Ranking minibinder variants against a DUF4332 protein

The target is a bacterial DUF4332 domain-containing protein.

Target sequence: MAKIIDIEGIGQAYVQKLTAIGIKTTNKLLKKGGTPKGREELVKETGISGDLILEWVNHADLYRIKGVAEEYSDLLEEAGVDTVPELAQRNPENLYAKLVEVNDMKKLVRQLPSQRQVADWVEQAKALPRQIHY

Starting minibinder: SLLRRVWRRYRRAKLRFIQIRYYLLAKIDAYPKGSPERRYYTRLYQRLRRIRSRAFDFFHPLITRLEQ

In silico complex, binder last:
Amino acid sequence: MAKIIDIEGIGQAYVQKLTAIGIKTTNKLLKKGGTPKGREELVKETGISGDLILEWVNHADLYRIKGVAEEYSDLLEEAGVDTVPELAQRNPENLYAKLVEVNDMKKLVRQLPSQRQVADWVEQAKALPRQIHY
Amino acid sequence: SLLRRVWRRYRRAKLRFIQIRYYLLAKIDAYPKGSPERRYYTRLYQRLRRIRSRAFDFFHPLITRLEQ
Repeated sequence: MAKIIDIEGIGQAYVQKLTAIGIKTTNKLLKKGGTPKGREELVKETGISGDLILEWVNHADLYRIKGVAEEYSDLLEEAGVDTVPELAQRNPENLYAKLVEVNDMKKLVRQLPSQRQVADWVEQAKALPRQIHY
Repeated sequence: SLLRRVWRRYRRAKLRFIQIRYYLLAKIDAYPKGSPERRYYTRLYQRLRRIRSRAFDFFHPLITRLEQ
């Protein structure tokens, strides 16, 4: 799906460390790092902070939503939505209003999503199984 | 604490790079393939990616070391 280099906040040296152990995609990062045990193993294998890994795994989780990808996952994060379970709990109209407010202030996306897209994201999130555990 | 200040600066840098990234991608998308404007913004975008990588490669080991 998406490559881990697309995650904002990760530097090339740490992309290389993850790639060296077979983690090249956001799907693979989520599978490996979605649980506390998996994140502990990633810390041991790479030397990367567990809190940094968790931030990157949160982005990988949102990429499961068709139409979100990196640009809208950054917007969602700034609007207080880090993961699929959090997205599933949002009221679509309130979330859309928050996304408009955040982007007016911060200029994070090229084009705002439509209200229909936001509602679709929320419905997708409700149907997806939880893969992030704390 | 020093760790909290470093995390705050990392997150601010991340936000700033997101803002610049999408500004440049929007500029690139605004111009046809092969145009001098598209080539110019594409070069800026590639330069941004290198600067971003160096910045995050500075922050990651610093955060990791301070957490220990």

All structures and binding effects described here are computed, not measured.

Claim: the T64I variant is a better binder than the starting design. Agree or disagree?

Result: Disagree; predicted binding is about equal. On the binder's second helix, T64 hydrogen bonds to the backbone of target S49. Isoleucine gives that up to rest against target Y14, I48 and S49, apparently an even trade. The starting design remains the current lead.

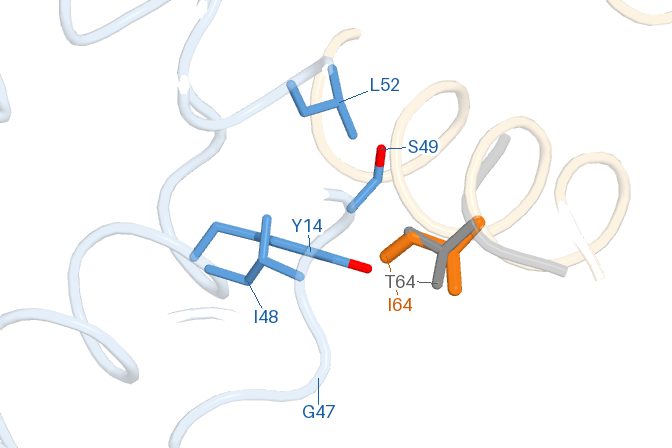
T64I beside target Y14, I48 and S49, with the old side chain in gray, the new one in orange and target residues in blue. These views use one predicted model apiece and draw its polar contacts as dashes; the text goes by what most predictions agree on, which may be fewer bonds.

Is F17E, on the binder's first helix, bad news for binding?

Result: Yes, predicted binding is worse. F17 only grazes target E8, and the variant cannot be placed on the target with confidence. A plausible cause is repulsion between the new glutamate and that acidic neighbor.

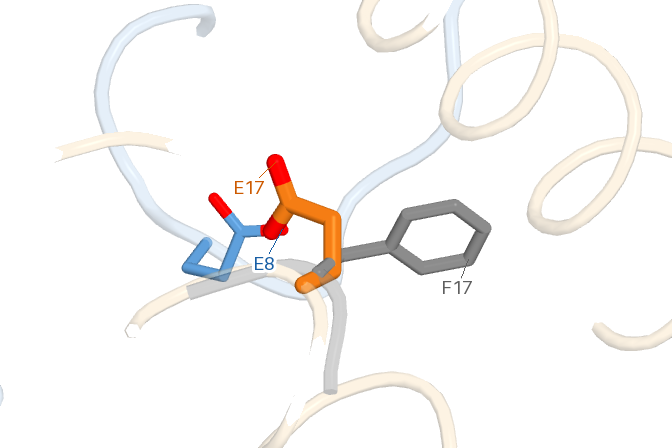
F17E near target E8, with the variant laid onto the earlier design's pose.

True or false: compared with the current lead, F17Y changes binding very little.

Result: True, as modelled. Tyrosine keeps an uncharged aromatic ring and, like phenylalanine, just brushes target E8. Its hydroxyl brings no evident benefit, so F17 stays.

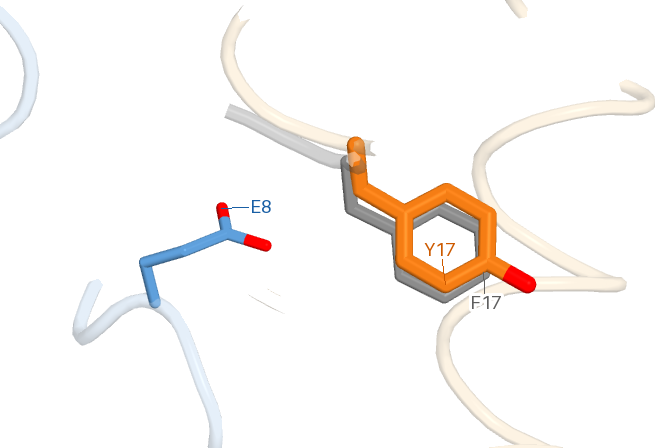
F17Y next to target E8.

Claim: P61A improves on the current lead. Agree or disagree?

Result: Agree, it is predicted to bind better. The binder's P61 leans on target Y14, whereas A61 makes a backbone hydrogen bond to it. Proline lacks an amide hydrogen and strains helices, so alanine may let the second helix settle better. Binder R11 also gains a salt bridge to target E55. P61A is carried forward.

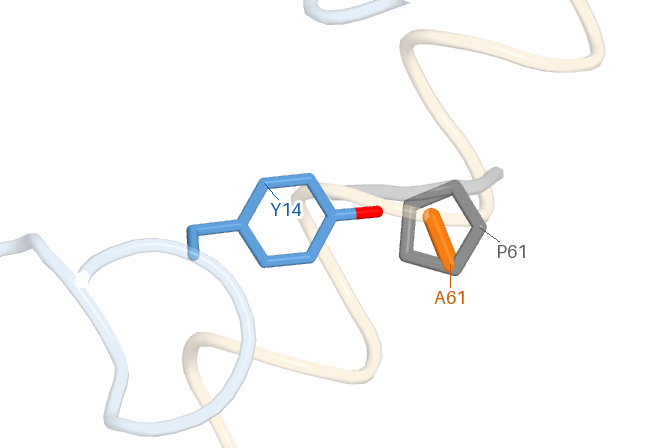
P61A next to target Y14.

Does T64Y spell trouble for binding?

Result: No, predicted binding improves. The hydrogen bond to the backbone of target S49 goes, and the ring lies against target G47 and I48. Isoleucine also reached this loop without helping, so tyrosine's longer, flatter shape may matter, although isoleucine was tried before P61A. T64Y joins the current lead.

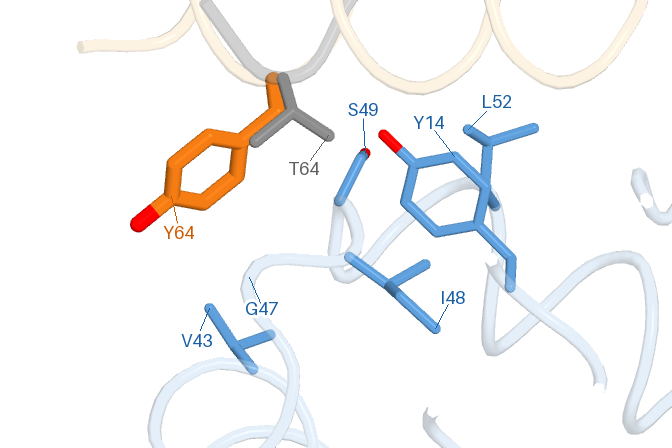
T64Y among target Y14, G47, I48 and S49.

True or false: D29E makes little difference to binding.

Result: True, the prediction is about the same. Either acid at this first-helix position forms a salt bridge with target R110, and the extra length seems to add nothing. D29 stays.

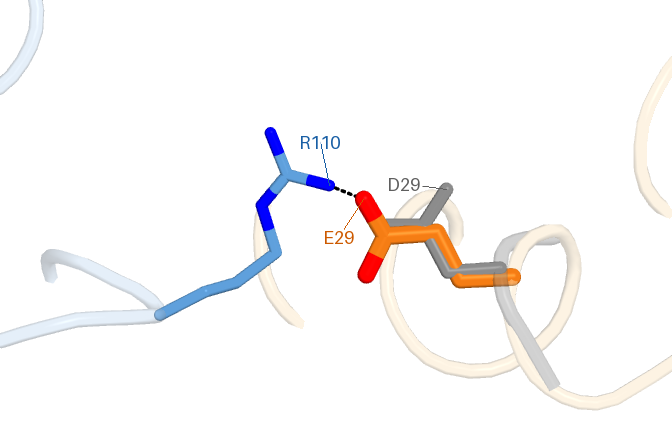
D29E beside target R110.

Claim: the A26E variant binds better than the current lead. Agree or disagree?

Result: Disagree; the two are predicted to be about level. A26, on the binder's first helix, hardly reaches target R110, while glutamate presses against it and forms a salt bridge. Binder D29 already pairs with that arginine, which may leave little for another acid to gain. The substitution is not kept.

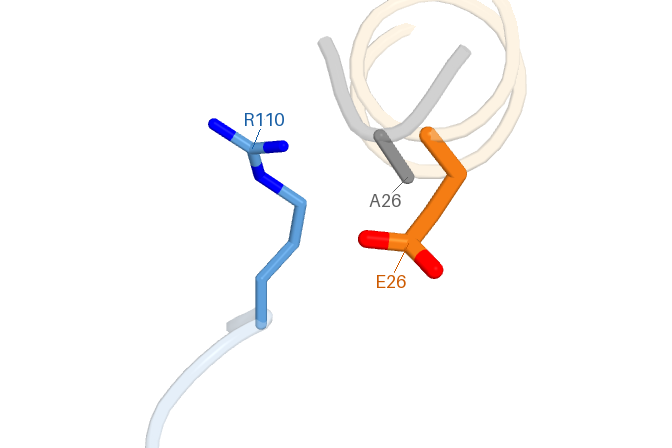
A26E beside target R110.

Is D57I, on the second helix, bad news for the binder?

Result: Yes, predicted binding is far worse. D57 nestles against target G11, A13 and Y14 and hydrogen bonds to the backbone of Q12 and A13. A target helix begins here, and aspartate is well suited to capping the exposed amides at such a spot. Isoleucine's side chain cannot do that, which may explain why the variant has no reliable modelled placement.

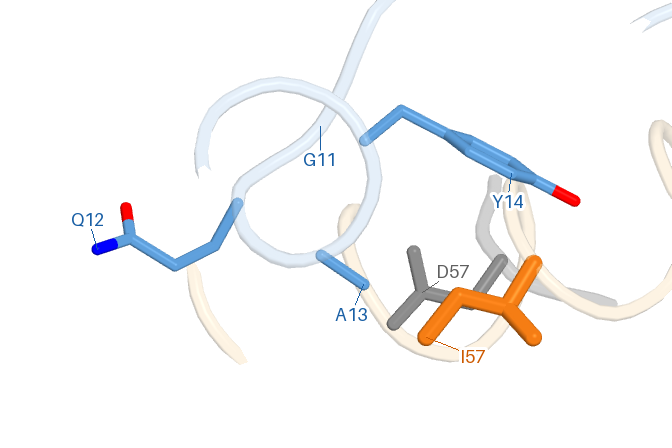
D57I with target G11, Q12, A13 and Y14.

True or false: H60A leaves binding much as it is in the current lead.

Result: False; predicted binding improves. The binder's H60 hydrogen bonds to the backbone of target G9 and G11 and touches Y14, L52 and W56. Alanine keeps only the Y14 contact. Meanwhile binder Y10 gains contacts with target G9 and W56, and binder F56 with target E8. Histidine may have been crowding the interface despite its hydrogen bonds. H60A is carried forward.

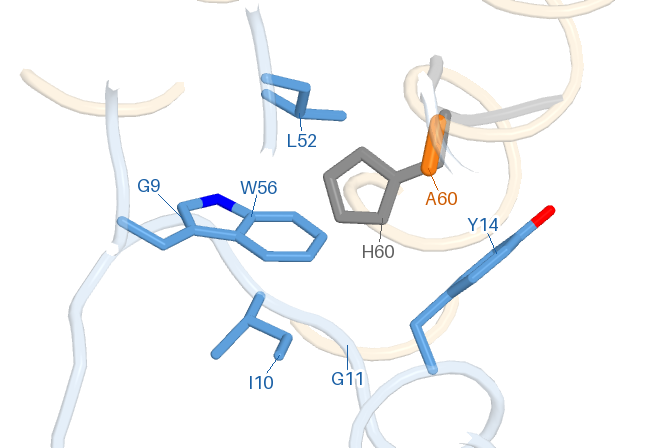
H60A amid target G9, G11, Y14, L52 and W56.

Claim: I18N makes a better binder than the current lead. Agree or disagree?

Result: Disagree; computed binding is about equal. From the binder's first helix, I18 sits against target E8, D74 and L108. Asparagine replaces that packing with a hydrogen bond to D74, which seems fair compensation on this partly polar surface. I18 stays.

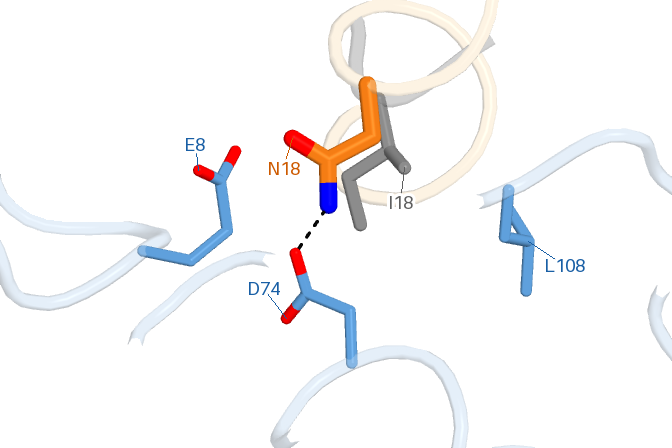
I18N with target E8, D74 and L108.

Does D57S hurt binding?

Result: Yes, it is predicted to bind worse. Serine still touches target Y14 but loses the hydrogen bonds to the backbone of Q12 and A13, along with the packing against G11 and A13. Taken with D57I, this suggests that being small and polar is not enough, and that aspartate's reach or charge matters.

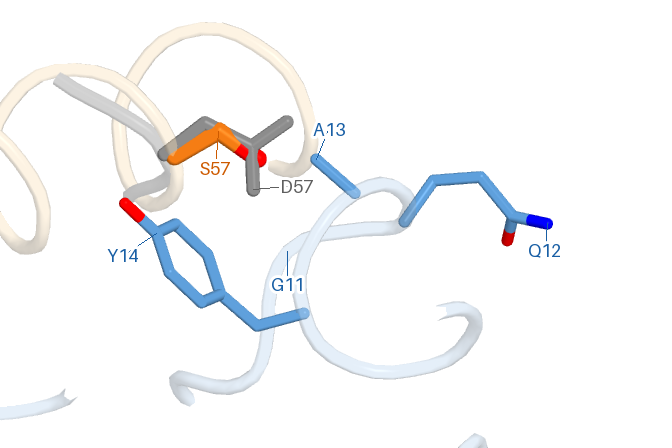
D57S with target G11, Q12, A13 and Y14.

True or false: K14N has very little effect on binding.

Result: False; predicted binding deteriorates. K14, on the binder's first helix, forms salt bridges with target E55 and E77, hydrogen bonds to H59 and runs along E8 and G9. Short, neutral asparagine only skims E8 and G9. This acidic patch appears to need a long, positive side chain, and K14 is retained.

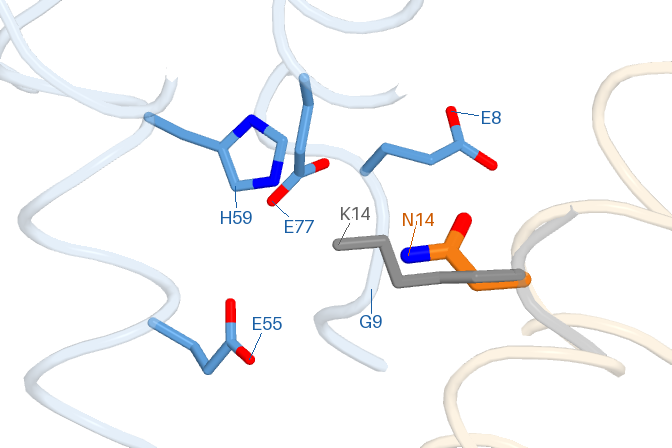
K14N among target E8, G9, E55, H59 and E77.

Claim: the R52K/F56Y variant outdoes the current lead. Agree or disagree?

Result: Agree, it is expected to bind better. Both positions are on the binder's second helix. Lysine keeps arginine's salt bridge to target E8 but drops its hydrogen bond to the backbone of target I7. Tyrosine preserves the ring's packing against target E8, G9 and I10 and adds a hydrogen bond to E8. That bond is a tempting explanation, but neither substitution is tested alone, so the credit goes to the pair. Both are carried forward.

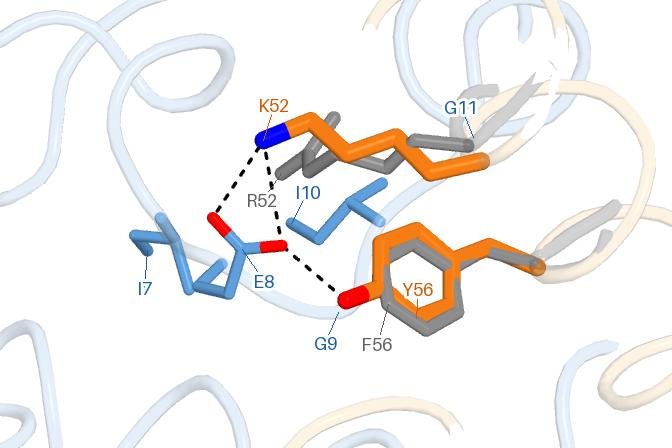
R52K/F56Y along target I7, E8, G9 and I10.

Is T42Q bad news for binding?

Result: No, the prediction is neither good nor bad. Neither threonine nor glutamine makes lasting contact with the target from this part of the second helix. T42 stays.

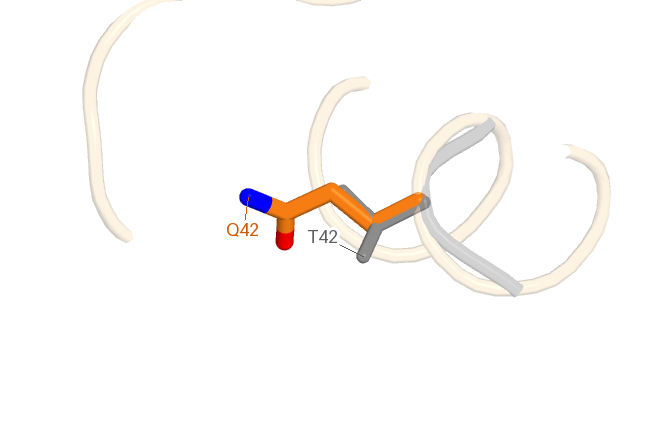
T42Q, with no target residue close enough to be drawn.

True or false: D29P changes binding very little.

Result: True, according to the prediction. Proline loses the salt bridge and scarcely meets target R110, while the backbone of binder L25 picks up a hydrogen bond to that arginine. The new bond may compensate, or the bridge may be worth little. The current lead is unchanged.

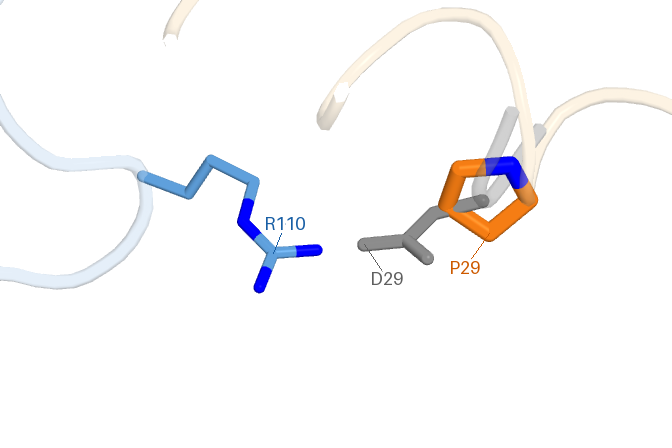
D29P beside target R110.

Claim: D29E, now in a design carrying H60A and R52K/F56Y, beats the current lead. Agree or disagree?

Result: Disagree; predicted binding is again about equal. Glutamate simply reproduces aspartate's salt bridge with target R110, and D29 remains.

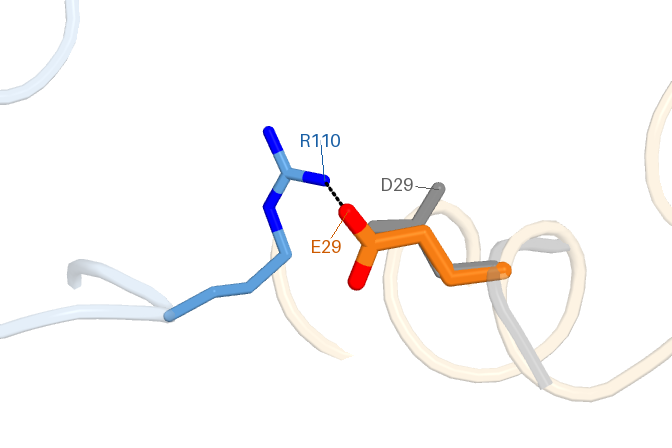
D29E next to target R110.

Is Y22A, on the first helix, harmful to binding?

Result: No, it is predicted to help. The binder's Y22 spreads across the target loop of K107, L108, V109 and R110, while alanine touches only L108 and V109. Elsewhere, binder R21 gains contact with target E71, and binder Y10 shifts from target G9 and W56 to E55. A smaller side chain may let the helix sit more comfortably, though the contacts alone do not explain the gain. Y22A is kept.

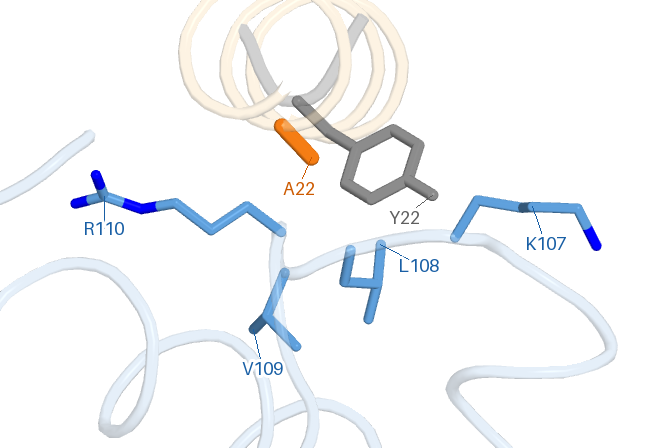
Y22A against target K107, L108, V109 and R110.

The best design overall carries Y22A/R52K/F56Y/H60A/P61A/T64Y. It is predicted to bind far better than the start, with a confidently modelled interface.

Final sequence: SLLRRVWRRYRRAKLRFIQIRAYLLAKIDAYPKGSPERRYYTRLYQRLRRIKSRAYDFFAALIYRLEQ

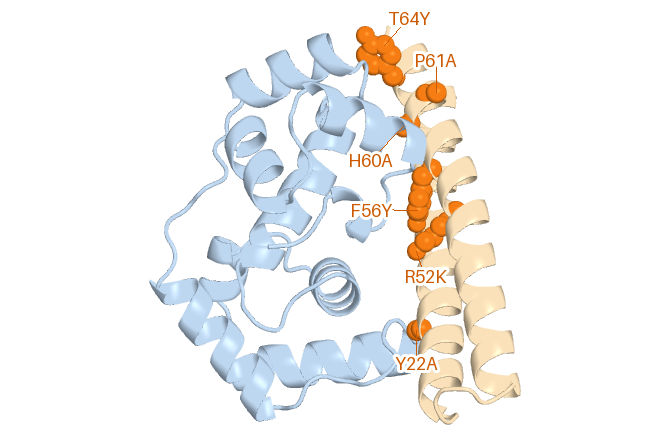
The whole final complex, with the target in pale blue, the binder in pale orange and side chains that differ from the start as orange spheres.

The predictions favor a binder that meets this target's acidic face with positive charge and caps the helix beginning at target Q12. The clearest anchors are binder K14, reaching target E55 and E77, and binder D57, holding the backbone of target Q12 and A13. Around target E8, they favor K52 and Y56 as a pair, alongside a salt bridge from the untested binder R21. They also prefer tyrosine at binder position 64, against target G47 and I48, and alanine at 22, 60 and 61, where a small, helix-friendly residue seems to fit better.

The substitutions to avoid, on these predictions, are those that remove the lysine at 14 or the aspartate at 57, or put an acid at 17, where either phenylalanine or tyrosine serves. Binder positions 18, 26, 29 and 42 tolerate the changes tried, and an extra salt bridge to target R110 brings no predicted reward.